# Nanobody variants against a Secundilactobacillus methyltransferase

The target is methylated-DNA--[protein]-cysteine S-methyltransferase from Secundilactobacillus.

Target sequence: MTTYYQTQLPVNGQLTWLAGTATELVFVGTPGNIADTPVSFLPKITFVEGVPPILTETAAALTAYFNGQTKKLRCPVTFVTGTVLQRQVWQYLLTSVQYGTRLTYSQLAEKIGKPKAIRAVATAVAKNPLLFVLPCHRVVRKDGSVGEYRGGIALKQHLLNIEQQNS

Starting nanobody (VHH), numbered sequentially rather than by an antibody scheme: QVQLVESGGGLVQPGGSLRLSCAASGRGFSKIIINWVRQPPGKGLEWVSGIGSTSRIITYADSVEGRFTIIRDNDKKMVYLQMTSLKTEDTAVYYCAKGPFGLPADQLDYEGQGTQVTVSS

Here is the predicted structure of the unmutated complex.
């Protein structure tokens, strides 16, 4: 019925797993990490190898993001996993957390109307299925430390640095 | 091979609007990424916006975000740039160009003579 494609494509010069339908993205992996796969992250989805235009164009748009050419990625996404709370967090990140800004986990919990659910919000941030497109790297601890990131702490700090430099 | 021809430029006051057109001929238009680039007077080429083959991935330069809209019609082989809230800084020759997202403006593939946009009182 719905076909989910997966492929590896260069993003900023590093092979990156991407997955989606012909019309919507479902997964963006860590550049340079061949083990961060759609299958391992979304084990209930059956993927076929394929490269619909949305995947090649997303890889190129993400490279433009890393280069500072574009600050906002307009990519159609769909969530194929996650609890109601997790999807609320991801939707908020997609629409409301701008390039070069930061917010704390407690601020994010408050913004989605769940101020007492900070631990659950942090779990949602860590389970981000679409790196960069959902800017979970912009969510930080109150003391300013970066916290965990599916792409690794070094990548998270790099993203925060390039966004600050280009703001 | 795809050829691109720009039109729709003109003289407009600050705060005004214009719509630029990029007409394609040849085969393969529906499979390529189209960009708008511009060359302000005495300056180098500057990337403005890009649109994917199915209009699903769209990008804008920070300087035009919120004011310009790129639109694609594969049936008519057209790409448009709807410009609003124009500023004197938008004065440039505008070109439409082929190439992937993320290439520097001077590495994109453009063949047309461009269309002049002049924003002045």

All structures and binding outcomes here come from prediction, and none has been measured.

## Variant 1: R56L

Binder R56, which lies against target T23 and P76, becomes leucine. The predicted effect is positive, and this variant replaces the start as the running best. L56 keeps those loop contacts and also reaches target I54. The patch is largely nonpolar, so it probably suits a compact hydrocarbon side chain better than a long, charged one.

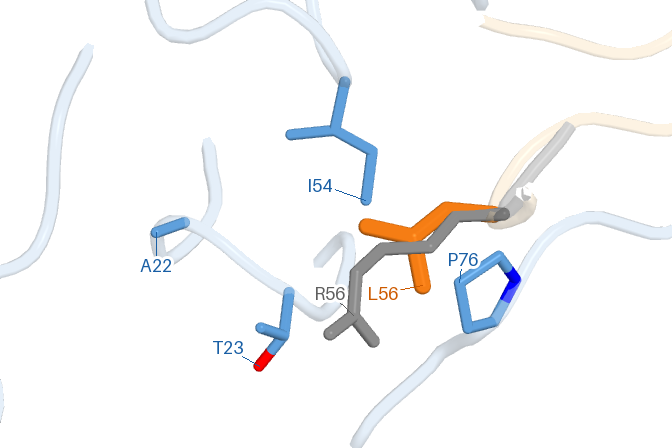
R56L beside target A22, T23, I54 and P76, with the old side chain gray, the new one orange and target residues blue. Dashes in these pictures mark polar contacts in a single prediction; the description keeps to bonds found in a majority of the models.

## Variant 2: L56K

Lysine replaces binder L56, which touches target T23, I54 and P76. The predicted effect is negative, so leucine stays. K56 meets the same residues, which points to chemistry rather than reach: like arginine, lysine probably pays a price for holding a charge against a patch with no acidic partner.

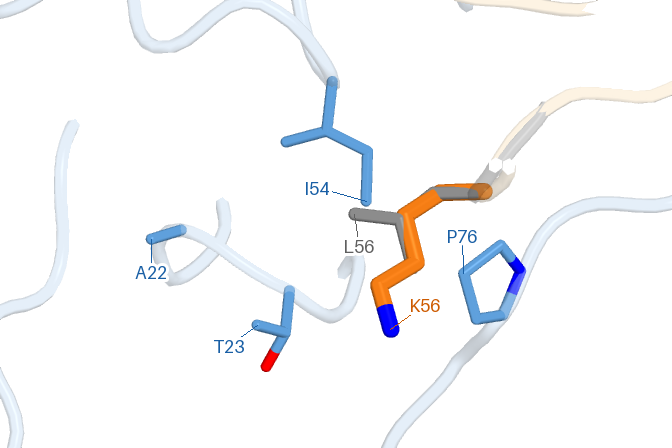
L56K with target A22, T23, I54 and P76.

## Variant 3: S53T/L108Y

Binder S53, which hydrogen-bonds to target E57 through both backbone and side chain, becomes threonine. Binder L108, which has no lasting contact with the target, becomes tyrosine. Together they have a strongly positive predicted effect, and both join R56L in the running best.

T53 preserves the bonds to target E57, and Y108 still makes no consistent contact. Binder T59 shifts from target T70 to A61, while binder L56 lets go of target I54. Threonine's extra methyl may steady the bonding geometry, but neither swap is tested alone, so the credit belongs to the pair.

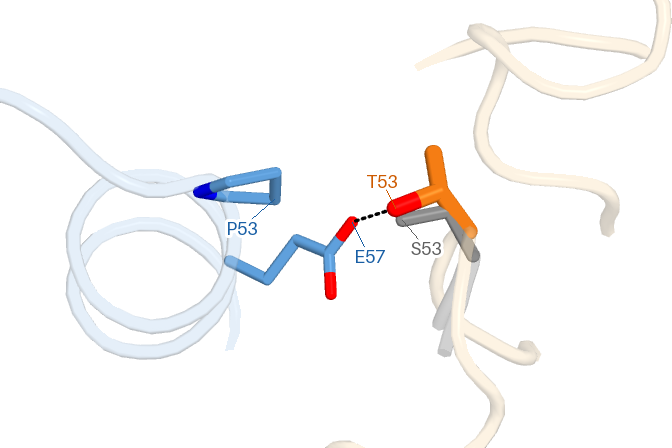
S53T next to target P53 and E57.

## Variant 4: I57V/I58E

This variant shortens binder I57, which nestles among target I54, E57 and C75, and puts glutamate in place of binder I58, which only grazes target R74. The predicted effect is strongly negative, and neither swap is kept.

V57 retains only target E57. Binder E58 and Y60 form main-chain hydrogen bonds with target R74 and K72 respectively, and binder L56 and T59 regain target I54 and T70. Lost packing at position 57 may outweigh these additions, although the glutamate could also contribute.

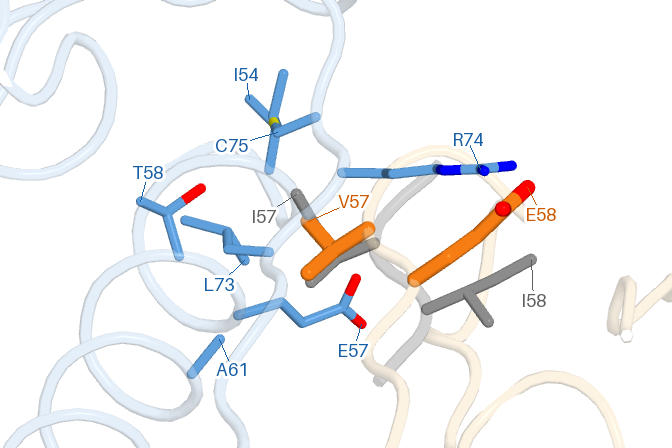
I57V/I58E among target I54, E57, T58, A61, L73, R74 and C75.

## Variant 5: L56Y

In the running best, binder L56 rests on target T23 and P76. Swapping it for tyrosine has a strongly negative predicted effect, and leucine remains. The complex cannot be modelled with confidence, so there are no new contacts to read. A rigid aromatic ring may be too bulky for this spot against the target's loops.

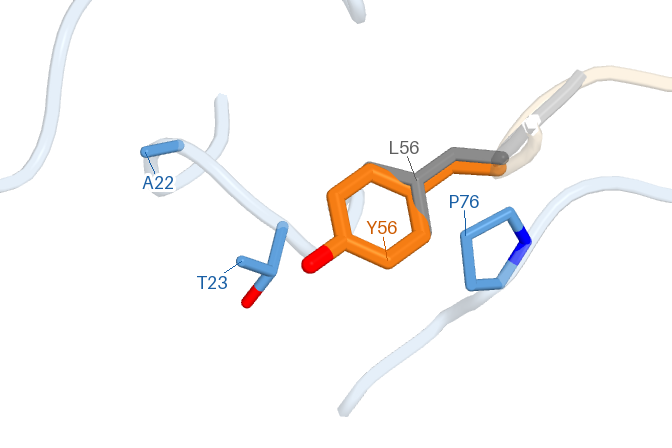
L56Y near target A22, T23 and P76.

## Variant 6: I57N

Asparagine takes the place of binder I57 against target I54, E57 and C75. The predicted effect is large and negative, leaving the running best unchanged. No reliable binding arrangement emerges. A likely reason is that a polar amide gives up its bonds to water poorly in a site suited to a hydrocarbon.

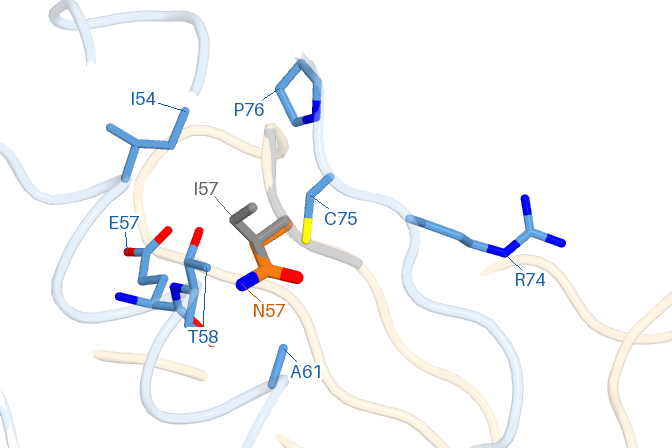
I57N laid onto the earlier design's pose, with target I54, E57, T58, A61, R74, C75 and P76.

## Variant 7: I57V

Here valine is the only swap, removing a carbon from the binder side chain that touches target I54, E57 and C75. Its predicted effect is strongly negative, and I57 stays.

V57 holds target I54 and E57 but loses C75. Binder I58 gains a main-chain hydrogen bond with target R74, and binder T59 touches target T70 again. Valine thus does harm without I58E. Being nonpolar is apparently not enough here, and the side chain also has to fill the space.

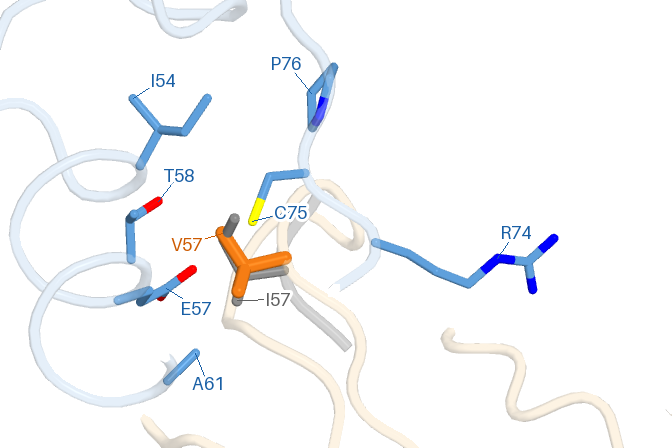
I57V with target I54, E57, T58, A61, R74, C75 and P76.

## Variant 8: T53S/I57V

Binder T53, hydrogen-bonded to target E57, returns to serine, while valine replaces binder I57 against target I54, E57 and C75. For this pair the predicted effect is strongly negative, and the running best stands.

Both new residues keep the old contacts, including C75. Binder I58 adds a main-chain bond with target R74, and binder E65 a salt bridge with target K72. The contacts therefore do not explain the result, and losing C75 cannot be the whole account of valine. It may fit less snugly even when it reaches the same neighbours. The share due to T53S is unknown.

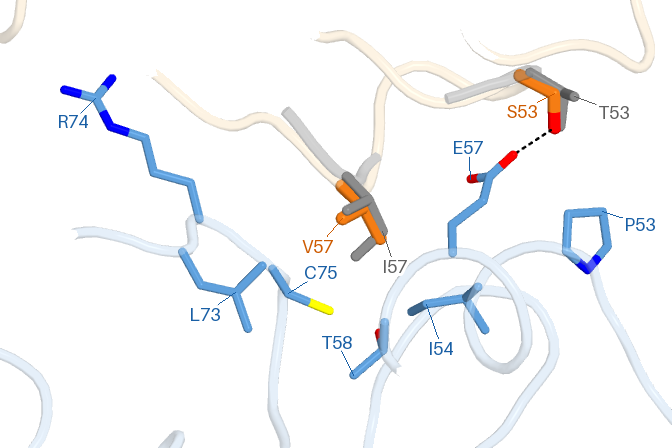
T53S/I57V beside target P53, I54, E57, T58, L73, R74 and C75.

## Variant 9: T53Y/I58D

Tyrosine replaces binder T53, the hydrogen-bond partner of target E57, and aspartate replaces binder I58, which brushes target R74. The predicted effect is strongly negative, so both are dropped. The nanobody's placement becomes uncertain. Tyrosine carries its hydroxyl much farther from the backbone and may be unable to reproduce the bonds to target E57, but its effect cannot be separated from the aspartate's.

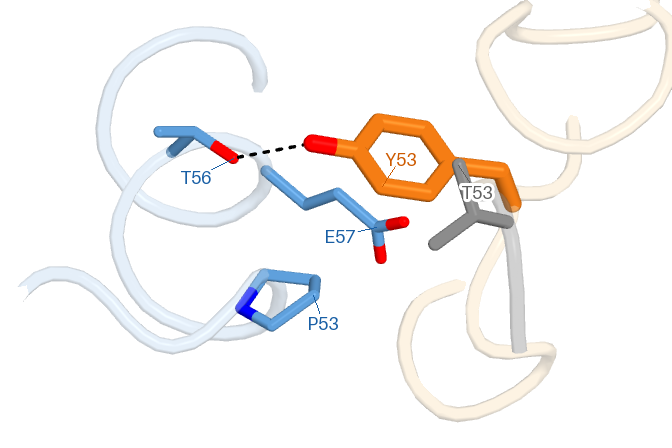
T53Y near target P53, T56 and E57.

## Variant 10: F101V

Binder F101 lies across E57, A60 and A61 on a target helix. With valine in its place, the predicted effect is negative, and phenylalanine is retained. V101 reaches only target A60, and binder W47 loses a contact with target T70. The small alanine side chains probably leave a shallow surface that a broad ring covers better than valine can.

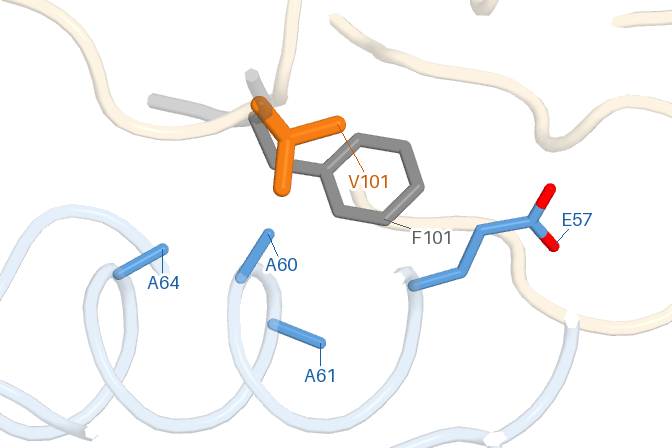
F101V against target E57, A60, A61 and A64.

## Variant 11: G52R/F101I

Binder G52, in only glancing contact with target E57, becomes arginine, and binder F101, on target E57, A60 and A61, becomes isoleucine. The combination has a strongly negative predicted effect and is not carried forward.

No dependable pose is obtained. Arginine might seem a good partner for a nearby glutamate, but there may be no room for it where glycine sits. Removing the ring could add to the cost, as F101V suggests.

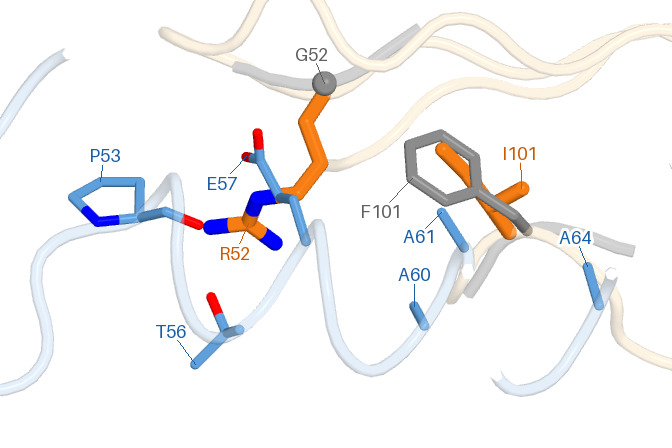
G52R/F101I laid onto the earlier design's pose, with target P53, T56, E57, A60, A61 and A64.

## Variant 12: G52S/I58Y

Serine replaces binder G52 and tyrosine replaces binder I58, residues that just skim target E57 and R74 respectively. The predicted effect is negative by a wide margin, and the running best is unchanged. The model does not settle on a trustworthy complex. Even a small side chain may crowd position 52, or the ring may disturb the strand at 58, and this variant cannot distinguish the two.

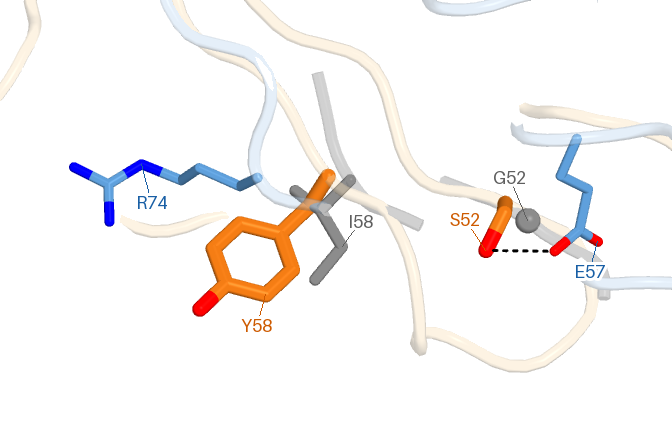
G52S/I58Y with target E57 and R74.

## Variant 13: I57M/I58E

Methionine replaces binder I57 among target I54, E57 and C75, and glutamate replaces binder I58 at the edge of target R74. The predicted effect is strongly negative, so both isoleucines remain.

The pose is too uncertain to assign contacts. Since I57V/I58E does give a defined interface, the difference suggests that long, flexible methionine fits this site poorly, at least alongside E58.

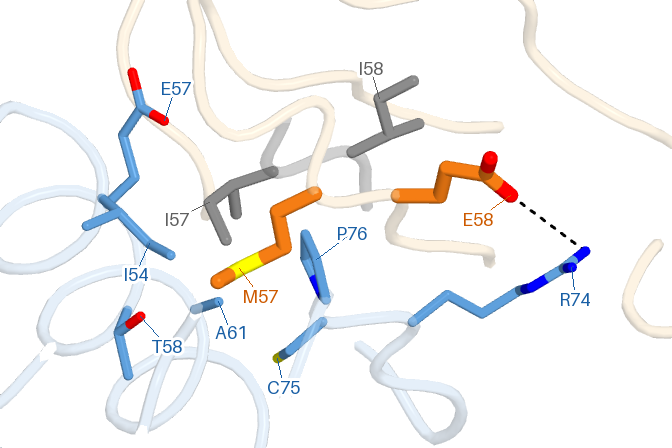
I57M/I58E among target I54, E57, T58, A61, R74, C75 and P76.

## Variant 14: T59N

Binder T59, which sits against target A61, becomes asparagine. This swap has a large negative predicted effect, and threonine stays. N59 touches target T70 instead, and binder Y60 loses its backbone hydrogen bond to that residue. Threonine's methyl probably suits the alanine, whereas the longer amide may unsettle the neighbouring contact with the target loop.

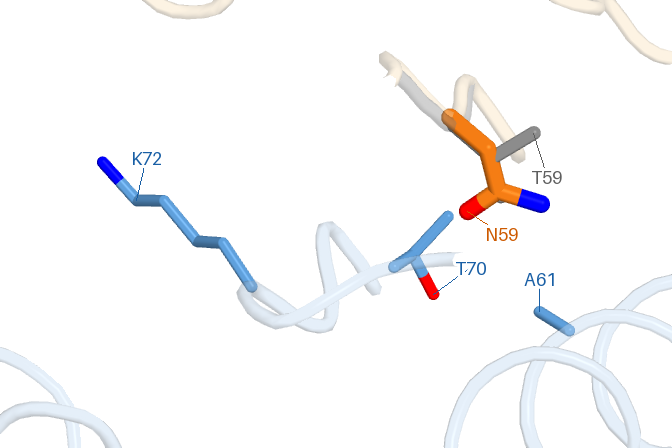
T59N near target A61, T70 and K72.

## Variant 15: I57H

Histidine replaces binder I57 at its site between target I54, E57 and C75. Strongly negative is again the direction of the predicted effect, and the swap is discarded. No convincing docked structure results. A flat, polar ring is probably a poor substitute for isoleucine in both shape and chemistry.

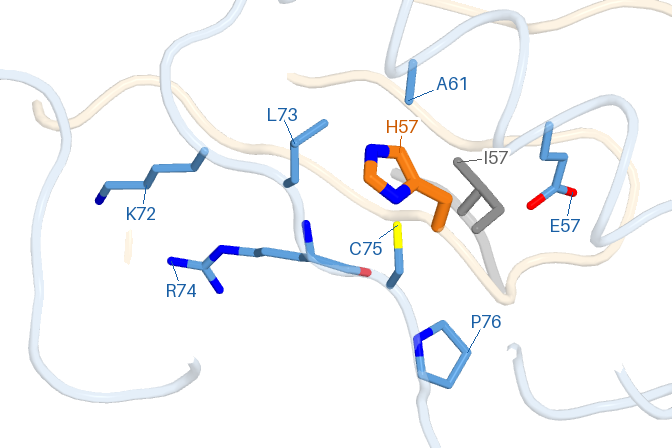
I57H with target E57, A61, K72, L73, R74, C75 and P76.

## Variant 16: I33M

Binder I33, which leans on target E57, becomes methionine. The predicted effect is positive, and M33 enters the running best.

M33 keeps target E57 and extends to T56 and A60 on the same helix. Binder G102 gains a backbone hydrogen bond to target N67, while binder W47 loses target T70. The longer, unbranched side chain probably helps by lying along more of the helix.

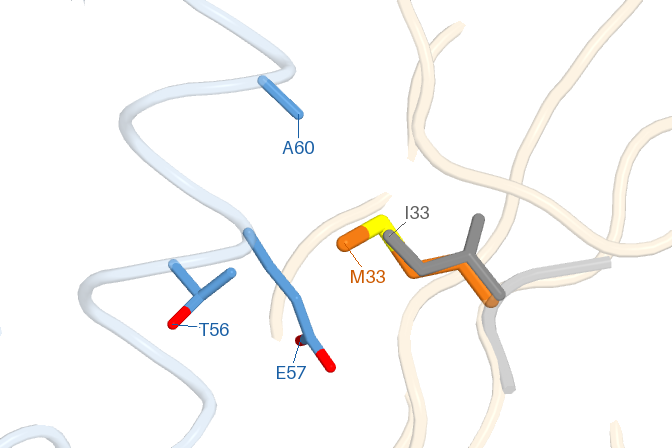
I33M against target T56, E57 and A60.

## The design with I33M/S53T/R56L/L108Y

Variant 16 is the best overall. Relative to the start, the predicted effect of its swaps is strongly positive, and its interface is modelled with confidence.

Final sequence: QVQLVESGGGLVQPGGSLRLSCAASGRGFSKIMINWVRQPPGKGLEWVSGIGTTSLIITYADSVEGRFTIIRDNDKKMVYLQMTSLKTEDTAVYYCAKGPFGLPADQYDYEGQGTQVTVSS

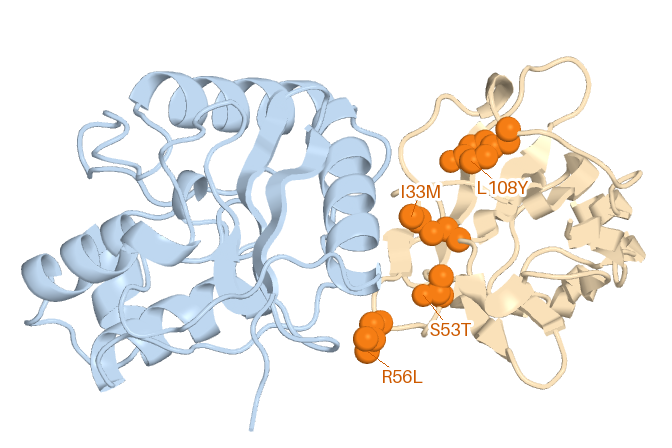
The whole final complex, with the target pale blue, the binder pale orange and side chains that differ from the start as orange spheres.

## What this target wants from a binder

The predictions favor close packing around target E57, with hydrogen bonds to its carboxylate. Binder T53 supplies those bonds, and is best kept with Y108 because their gain is seen only together. Binder M33 provides flexible reach along the helix, F101 a broad ring over target A60 and A61, and T59 a small branched side chain against A61. Binder position 57 favors isoleucine, as every variant that replaces it fares far worse. At binder position 56, leucine suits target T23 and P76 better than arginine, lysine or tyrosine.

Along the adjoining target stretch, the modelled interface is more polar. Binder D62 and E65 form salt bridges with target K71 and R74. The binder backbone bonds from Y60 to target T70, from G102 to target N67 and Q69, and from L103 to Q69. Binder W47 and Y60 also rest against target Q69 and R74. None of these binder residues is varied, so their individual worth is untested.

The predictions argue against shorter or polar side chains at binder position 57, positive charge or a bulky ring at 56, asparagine at 59 and a small side chain at 101. They also favor leaving binder G52 and I58 alone, though these are changed only in paired swaps. Extra polar contacts do not rescue any variant carrying I57V, so preserving the nonpolar fit appears to come first.